Nanobody design against a DUF3107 domain-containing protein

The target was a DUF3107 domain-containing protein, with the sequence: MPSTTTIDIHVEDRQILDERLDAAVKDLQEAAMLTGTHGIIVTRNRPGSYTATLSEQVPFGMTREIIL

The starting nanobody, numbered sequentially along its chain, was: QVQLVESGGGSVQAGGSLRLSCAASGNISILYMMGWFRQGPGKEREGVASIVLSDGKTYYTDSVKGRFTISQDNAKNTIYLQMNSLKPEDTAMYFCAGRDKNPWGNSNPGEGLYWGRGTQVTVSS

Predicted structure:
Amino acid sequence: MPSTTTIDIHVEDRQILDERLDAAVKDLQEAAMLTGTHGIIVTRNRPGSYTATLSEQVPFGMTREIIL
Amino acid sequence: QVQLVESGGGSVQAGGSLRLSCAASGNISILYMMGWFRQGPGKEREGVASIVLSDGKTYYTDSVKGRFTISQDNAKNTIYLQMNSLKPEDTAMYFCAGRDKNPWGNSNPGEGLYWGRGTQVTVSS
Repeated sequence: MPSTTTIDIHVEDRQILDERLDAAVKDLQEAAMLTGTHGIIVTRNRPGSYTATLSEQVPFGMTREIIL
Repeated sequence: QVQLVESGGGSVQAGGSLRLSCAASGNISILYMMGWFRQGPGKEREGVASIVLSDGKTYYTDSVKGRFTISQDNAKNTIYLQMNSLKPEDTAMYFCAGRDKNPWGNSNPGEGLYWGRGTQVTVSS
């Protein structure tokens, strides 16, 4: 099992935010392919603040967004 | 829809080599990554090797590093797994998998992830 990977993103500019989120999710997808046991959770903590992480609670192949 | 078709499986003695192929067809422009998974007798399915189609970055599970090589032929929409120095523990059903580019649109389990039917690899002592 690869190391659990969590990526925090704190950016107010919408274009930069979208680019950083897409990059983060792609990195996590690559890590998830190593075992095939984790999906991805992307949490919006507040505007401009996101956390993306691998989770066994989400089926491999899925990405779930949570807005707090 | 994306279809993935594996080929190249078979039986080989330990120390031998095999080359697996996986041809992708259909709406292949949606794919971001492709890779190989395997499931041996009495074991859970595990990742073996994967490749990011746009830039060719590769990943391997530790047990196959130095022995297996994943590669792609973009003109044929095909990936390969060159398996050298095969061991009996490499015996498994090998599955090709594809991952689409859209991580945000996957509402159902298995959506955006595509599997082939598998090809059997058997390595005898």

Nothing was measured in a lab, and all structures and effects described here were computed predictions.

The first variant carried p.Met33Lys in the binder's CDR1. The methionine had no assignable contacts, as the starting design could not be placed reliably on the target. Predicted binding was reduced. The variant also lacked a dependable pose, leaving no structural explanation, and the change was dropped.

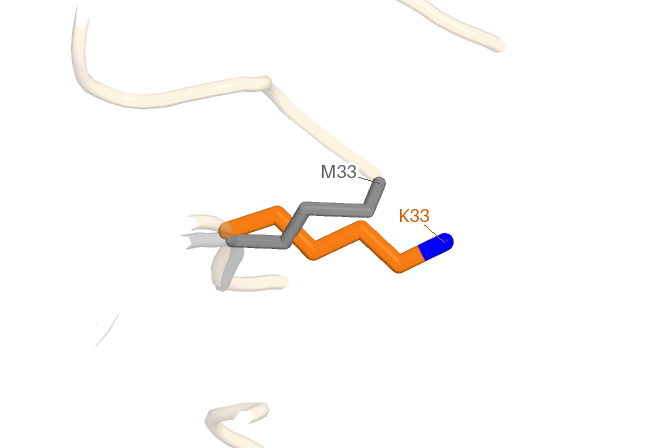
Close-up of p.Met33Lys with the old binder overlaid on the new pose, in the close-ups' colours of gray for the old side chain, orange for the new and blue for target residues, of which none is near enough to draw here. Dashes in these pictures mark polar contacts in a single prediction; the description keeps to bonds found in a majority of the models.

The changes p.Arg99Leu and p.Trp104Tyr, both in CDR3, were made together on the starting design, where neither old residue had defined contacts. Predicted affinity increased greatly, and this became the working design. A credible complex emerged, with Leu99 against the target's Gln29 and Met33, and Tyr104 against its Leu21 and Glu65. Leucine plausibly suited the methionine surface better than charged arginine, but the two effects could not be separated.

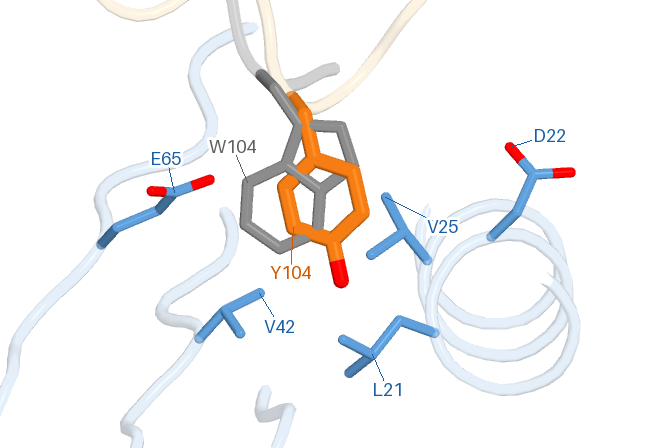
Close-up of p.Trp104Tyr with target Leu21, Asp22, Val25, Val42 and Glu65.

In CDR2, p.Val52Met replaced a valine that rested against target Glu30. The change was computed to be highly unfavorable and was discarded. The binder no longer had a reliable placement, perhaps because the longer side chain did not fit beside the target helix.

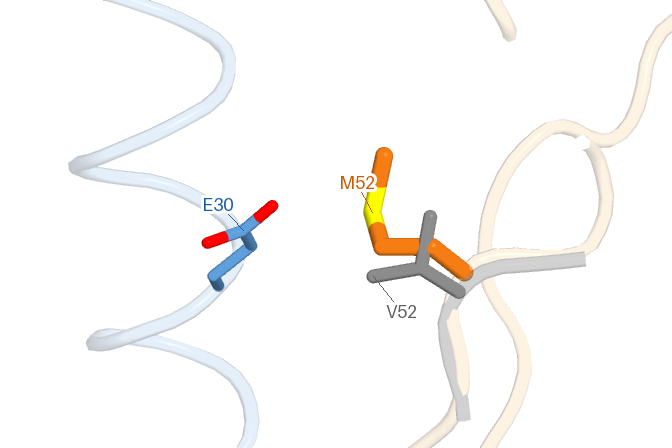
Close-up of p.Val52Met with target Glu30.

Also in CDR2, p.Asp55Ser altered a residue with no consistent target contact. Predicted binding was essentially unchanged, so the aspartate stayed. Serine made no lasting contact either, suggesting that the position mattered little, although binder Tyr104 lost its packing against target Glu65.

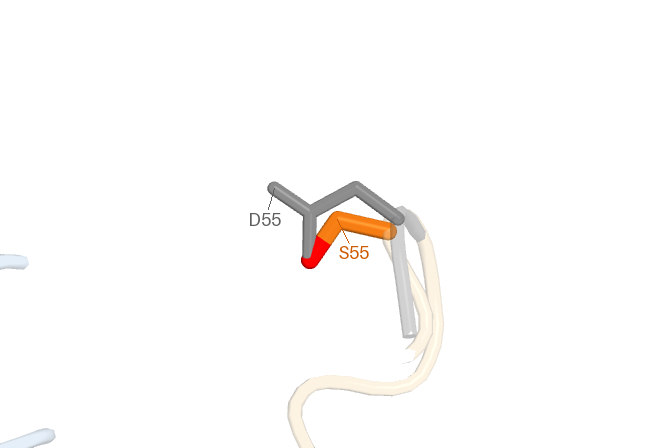
Close-up of p.Asp55Ser, with no target residue near enough to draw.

The change p.Leu99Val shortened the CDR3 side chain lying against target Gln29 and Met33. It was predicted to weaken binding and was not kept. Valine touched the same residues and binder Pro109 gained contact with target Met62, but the backbone of binder Asp100 lost its hydrogen bond to target Gln29. Branching closer to the backbone may have shifted the loop.

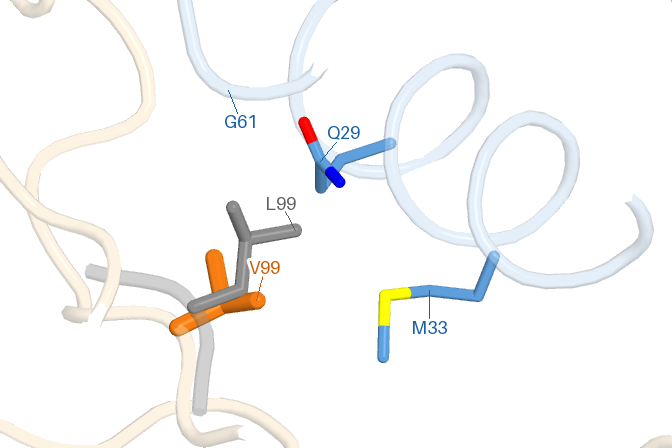
Close-up of p.Leu99Val with target Gln29, Met33 and Gly61.

With p.Val52Ile, the valine beside target Glu30 gained a single carbon. Predicted affinity decreased sharply, and valine was retained. As with methionine, no trustworthy pose remained, which suggested very little spare room.

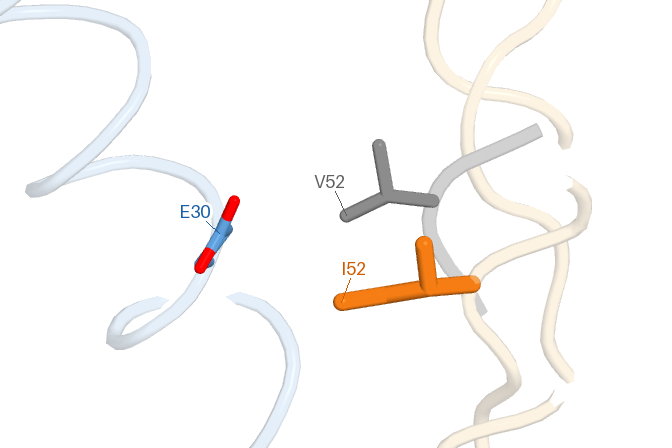
Close-up of p.Val52Ile with target Glu30.

Late in CDR3, p.Leu113Tyr replaced a leucine that contacted Phe60 and Gly61 in a target loop. The change was predicted to destabilize the complex severely and was rejected. The binding arrangement became uncertain, possibly because the large, rigid ring and its hydroxyl could not be accommodated in the leucine's place.

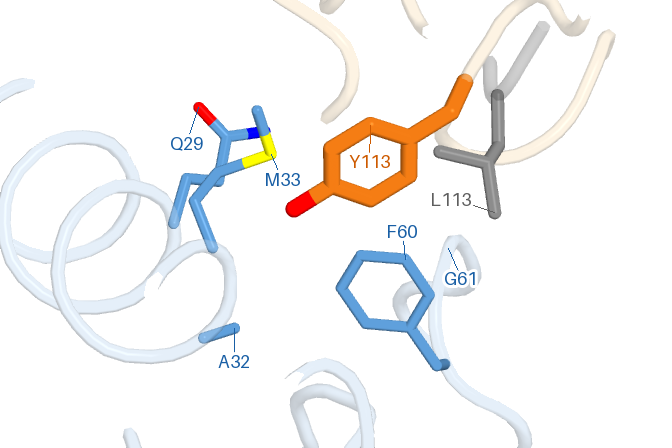
Close-up of p.Leu113Tyr with target Gln29, Ala32, Met33, Phe60 and Gly61.

At the end of CDR1, p.Gly35Ser added a side chain where the binder just grazed target Met33. Predicted binding was greatly reduced, so glycine stayed. No dependable pose was found. The absence of a side chain may have been what left room for the target's methionine.

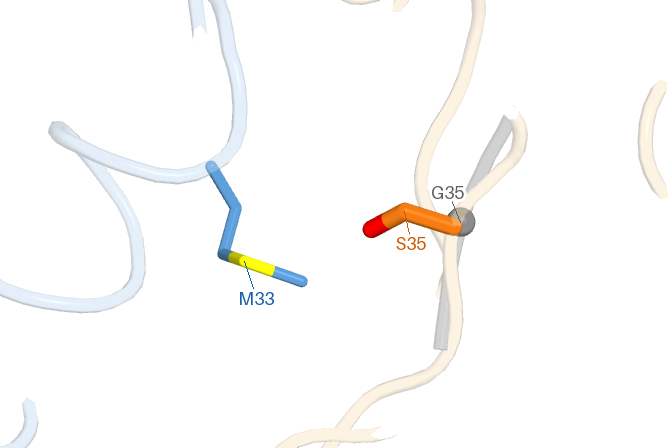
Close-up of p.Gly35Ser with target Met33.

The change p.Asp100Gly removed the side chain of a CDR3 residue whose backbone was hydrogen-bonded to target Gln29. It was predicted to strengthen binding, and the variant became the working design. The backbone bond survived, binder Tyr32 gained packing against target Gln29, and binder Asn102 now touched target Val25 and hydrogen-bonded to target Thr63. Glycine's flexibility may have let the loop settle, and shedding a negative charge near an acidic helix may also have helped.

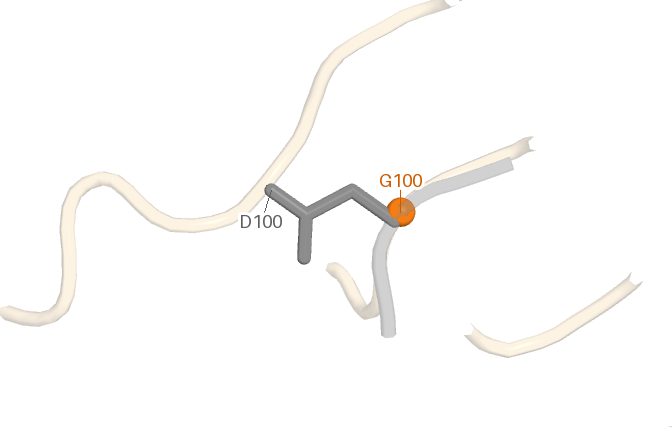
Close-up of p.Asp100Gly, with no target residue near enough to draw.

Further along CDR3, p.Tyr104Pro replaced a tyrosine that lay against target Leu21, Val42 and Glu65 and hydrogen-bonded to that glutamate. Predicted affinity stayed about level, and tyrosine was kept. Proline only brushed target Leu21, Thr63 and Glu65. Either the tyrosine's contacts contributed less than they appeared to, or proline compensated by stiffening the loop.

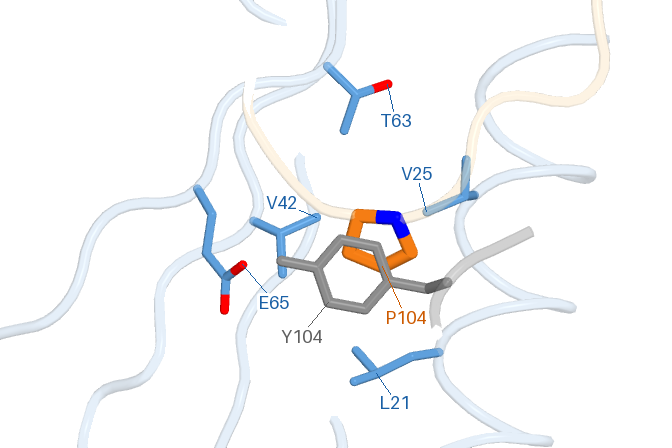
Close-up of p.Tyr104Pro, with the old binder overlaid on the new pose, showing target Leu21, Val25, Val42, Thr63 and Glu65.

Another variant paired p.Tyr59Arg in CDR2 with p.Leu99Val. The tyrosine had hydrogen-bonded to target Glu30 and touched both it and Leu34, while the leucine contacted target Gln29 and Met33. The pair was computed to be very unfavorable and was dropped. Val99 kept those partners, but Arg59 merely rested against Glu30, without a salt bridge. Binder Tyr32 lost its packing and hydrogen bond with Glu30, and binder Gly100 lost its bond to Gln29. A new backbone bond between binder Gly47 and target Leu34 evidently did not compensate. Since valine had already reduced predicted binding in an earlier design, arginine could not take all the blame.

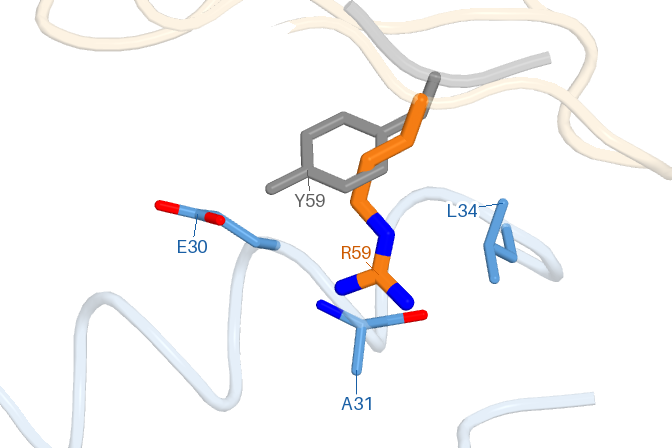
Close-up of p.Tyr59Arg with target Glu30, Ala31 and Leu34.

In CDR3, p.Asn102His exchanged the asparagine that touched target Val25 and hydrogen-bonded to Thr63. Predicted binding was effectively unchanged, and the working design stood. Histidine kept the Val25 contact without the hydrogen bond, implying that the bond contributed little.

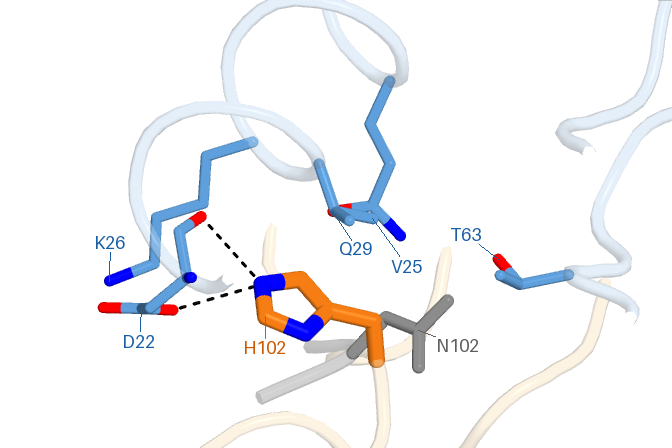
Close-up of p.Asn102His with target Asp22, Val25, Lys26, Gln29 and Thr63.

The changes p.Leu99Arg and p.Asn102Pro together replaced the leucine against target Gln29 and Met33 and the asparagine against target Val25 and Thr63. Predicted affinity decreased steeply, and neither was kept. The complex could no longer be modelled reliably. Restoring arginine to a largely nonpolar site was a plausible cause, but proline might also have distorted the loop.

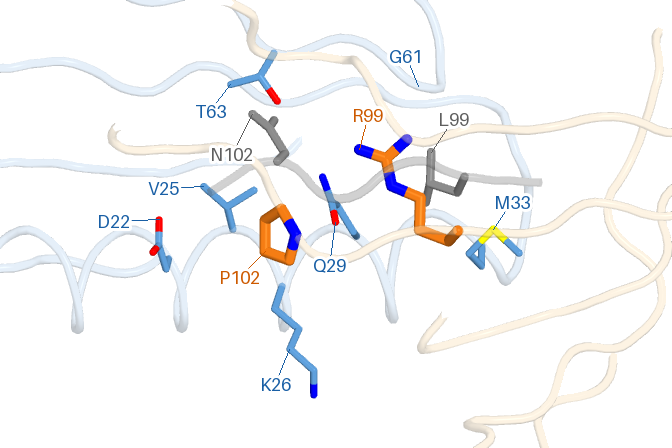
Close-up of p.Leu99Arg and p.Asn102Pro with target Asp22, Val25, Lys26, Gln29, Met33, Gly61 and Thr63.

With p.Leu99Phe, an aromatic ring took over from the leucine contacting target Gln29 and Met33. This was predicted to weaken binding drastically and was discarded. No convincing pose remained. Together with the valine result, this suggested that the site needed leucine's size and shape as well as its hydrophobicity.

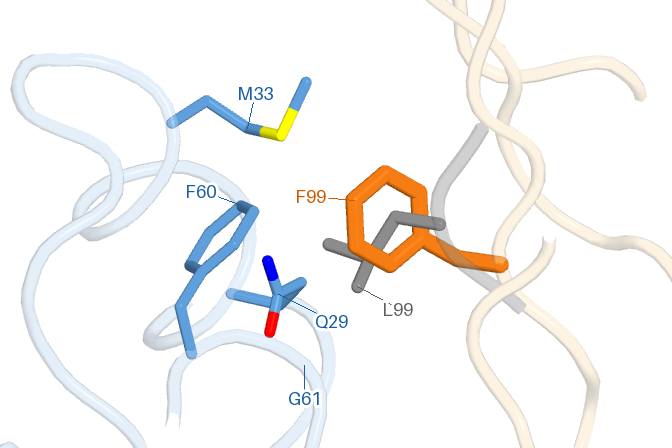
Close-up of p.Leu99Phe with target Gln29, Met33, Phe60 and Gly61.

In CDR2, p.Ser50Gly removed a small side chain that sat against target Met33. Predicted binding was much reduced, so serine was retained. Glycine had no persistent target contact, and binder Tyr32 lost its packing against target Gln29. The change may have opened a gap beside the methionine or loosened the binder's strand.

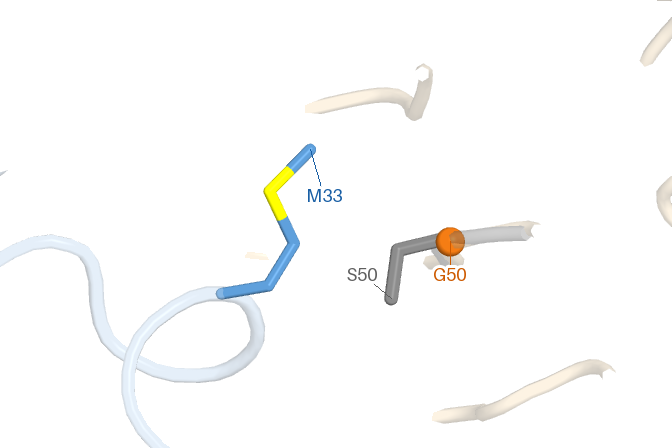
Close-up of p.Ser50Gly with target Met33.

The change p.Val52Lys put a positive charge in place of the valine touching target Glu30. It was computed to be strongly unfavorable and was not adopted. Lysine did touch Glu30 and form a salt bridge with it. However, binder Tyr32 lost its packing against target Gln29 and its hydrogen bond to Glu30, and binder Ser50 lost contact with target Met33. As with methionine and isoleucine, extra bulk seemed to disturb the fit.

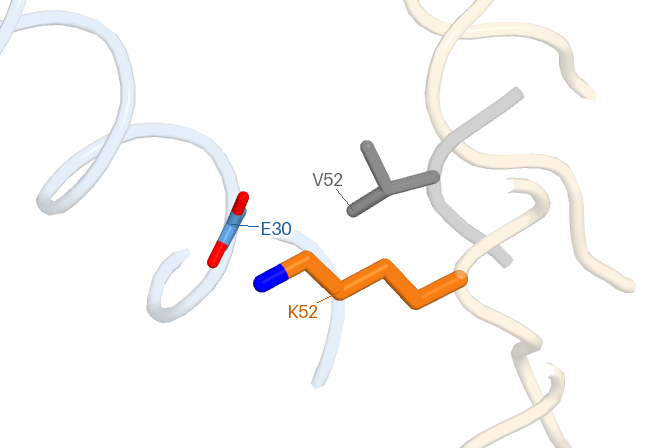
Close-up of p.Val52Lys with target Glu30.

With p.Asn102Gly, CDR3 lost the side chain that contacted target Val25 and Thr63. Predicted binding was improved, and this became the working design. Glycine only skimmed target Val25 and Gln29, but binder Leu99, Pro103 and Tyr104 gained contacts with target Gly61, Thr63 and Asp22, respectively, while Tyr104 stopped packing against target Glu65. Since histidine had made little difference, the gain probably came from extra room or backbone freedom that let neighbouring residues seat better.

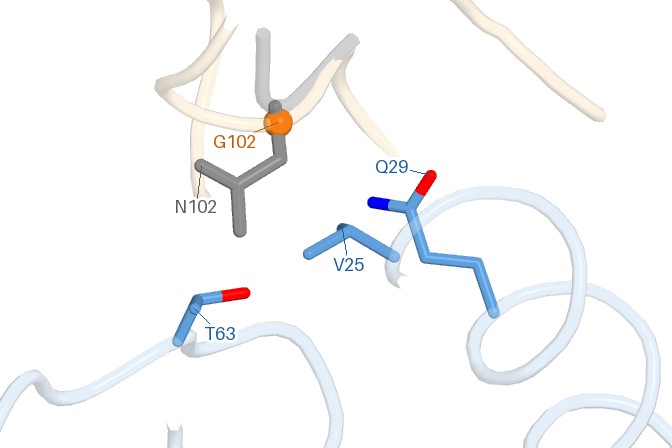
Close-up of p.Asn102Gly with target Val25, Gln29 and Thr63.

This last variant was the best overall, carrying p.Arg99Leu, p.Asp100Gly, p.Asn102Gly and p.Trp104Tyr. Its interface was modelled with confidence, and its predicted binding was far better than at the start.

Final sequence: QVQLVESGGGSVQAGGSLRLSCAASGNISILYMMGWFRQGPGKEREGVASIVLSDGKTYYTDSVKGRFTISQDNAKNTIYLQMNSLKPEDTAMYFCAGLGKGPYGNSNPGEGLYWGRGTQVTVSS

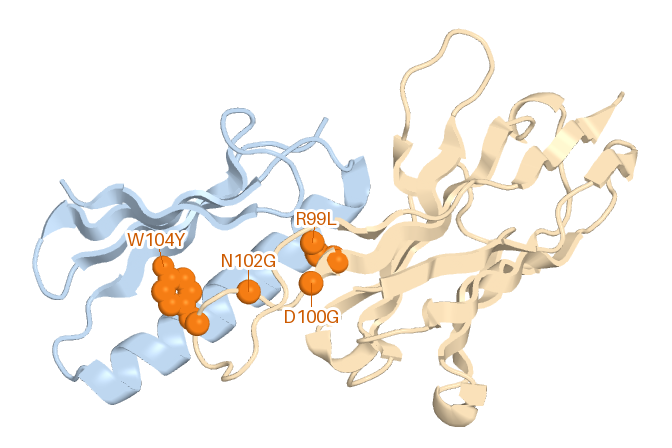
The whole final complex, with the target in pale blue, the binder in pale orange and the side chains that differ from the start as orange spheres.

The predictions favored a close fit around target Gln29, Glu30 and Met33 on the helix, and Phe60 and Gly61 in the adjacent loop. Target Met33 was surrounded by binder Met33, Phe37, Ser50 and Leu99, with Gly35 best left without a side chain. Binder position 99 favored leucine over valine or phenylalanine. Target Phe60 met the hydrophobic binder residues Phe37, Leu113 and Trp115, and position 113 favored leucine over tyrosine. Target Glu30 took hydrogen bonds from binder Tyr32 and Tyr59 and a salt bridge from binder Lys57, with a compact valine preferred at binder position 52.

In CDR3, the predictions favored glycine at 100 and 102, in a loop whose backbone hydrogen-bonded to target Asp18, Gln29 and Gly61. Binder positions 55 and 104 tolerated the replacements tried. The predictions argued against adding bulk at binder positions 35, 52, 99 and 113, removing the side chain at 50, or accepting a new salt bridge at the cost of the surrounding fit.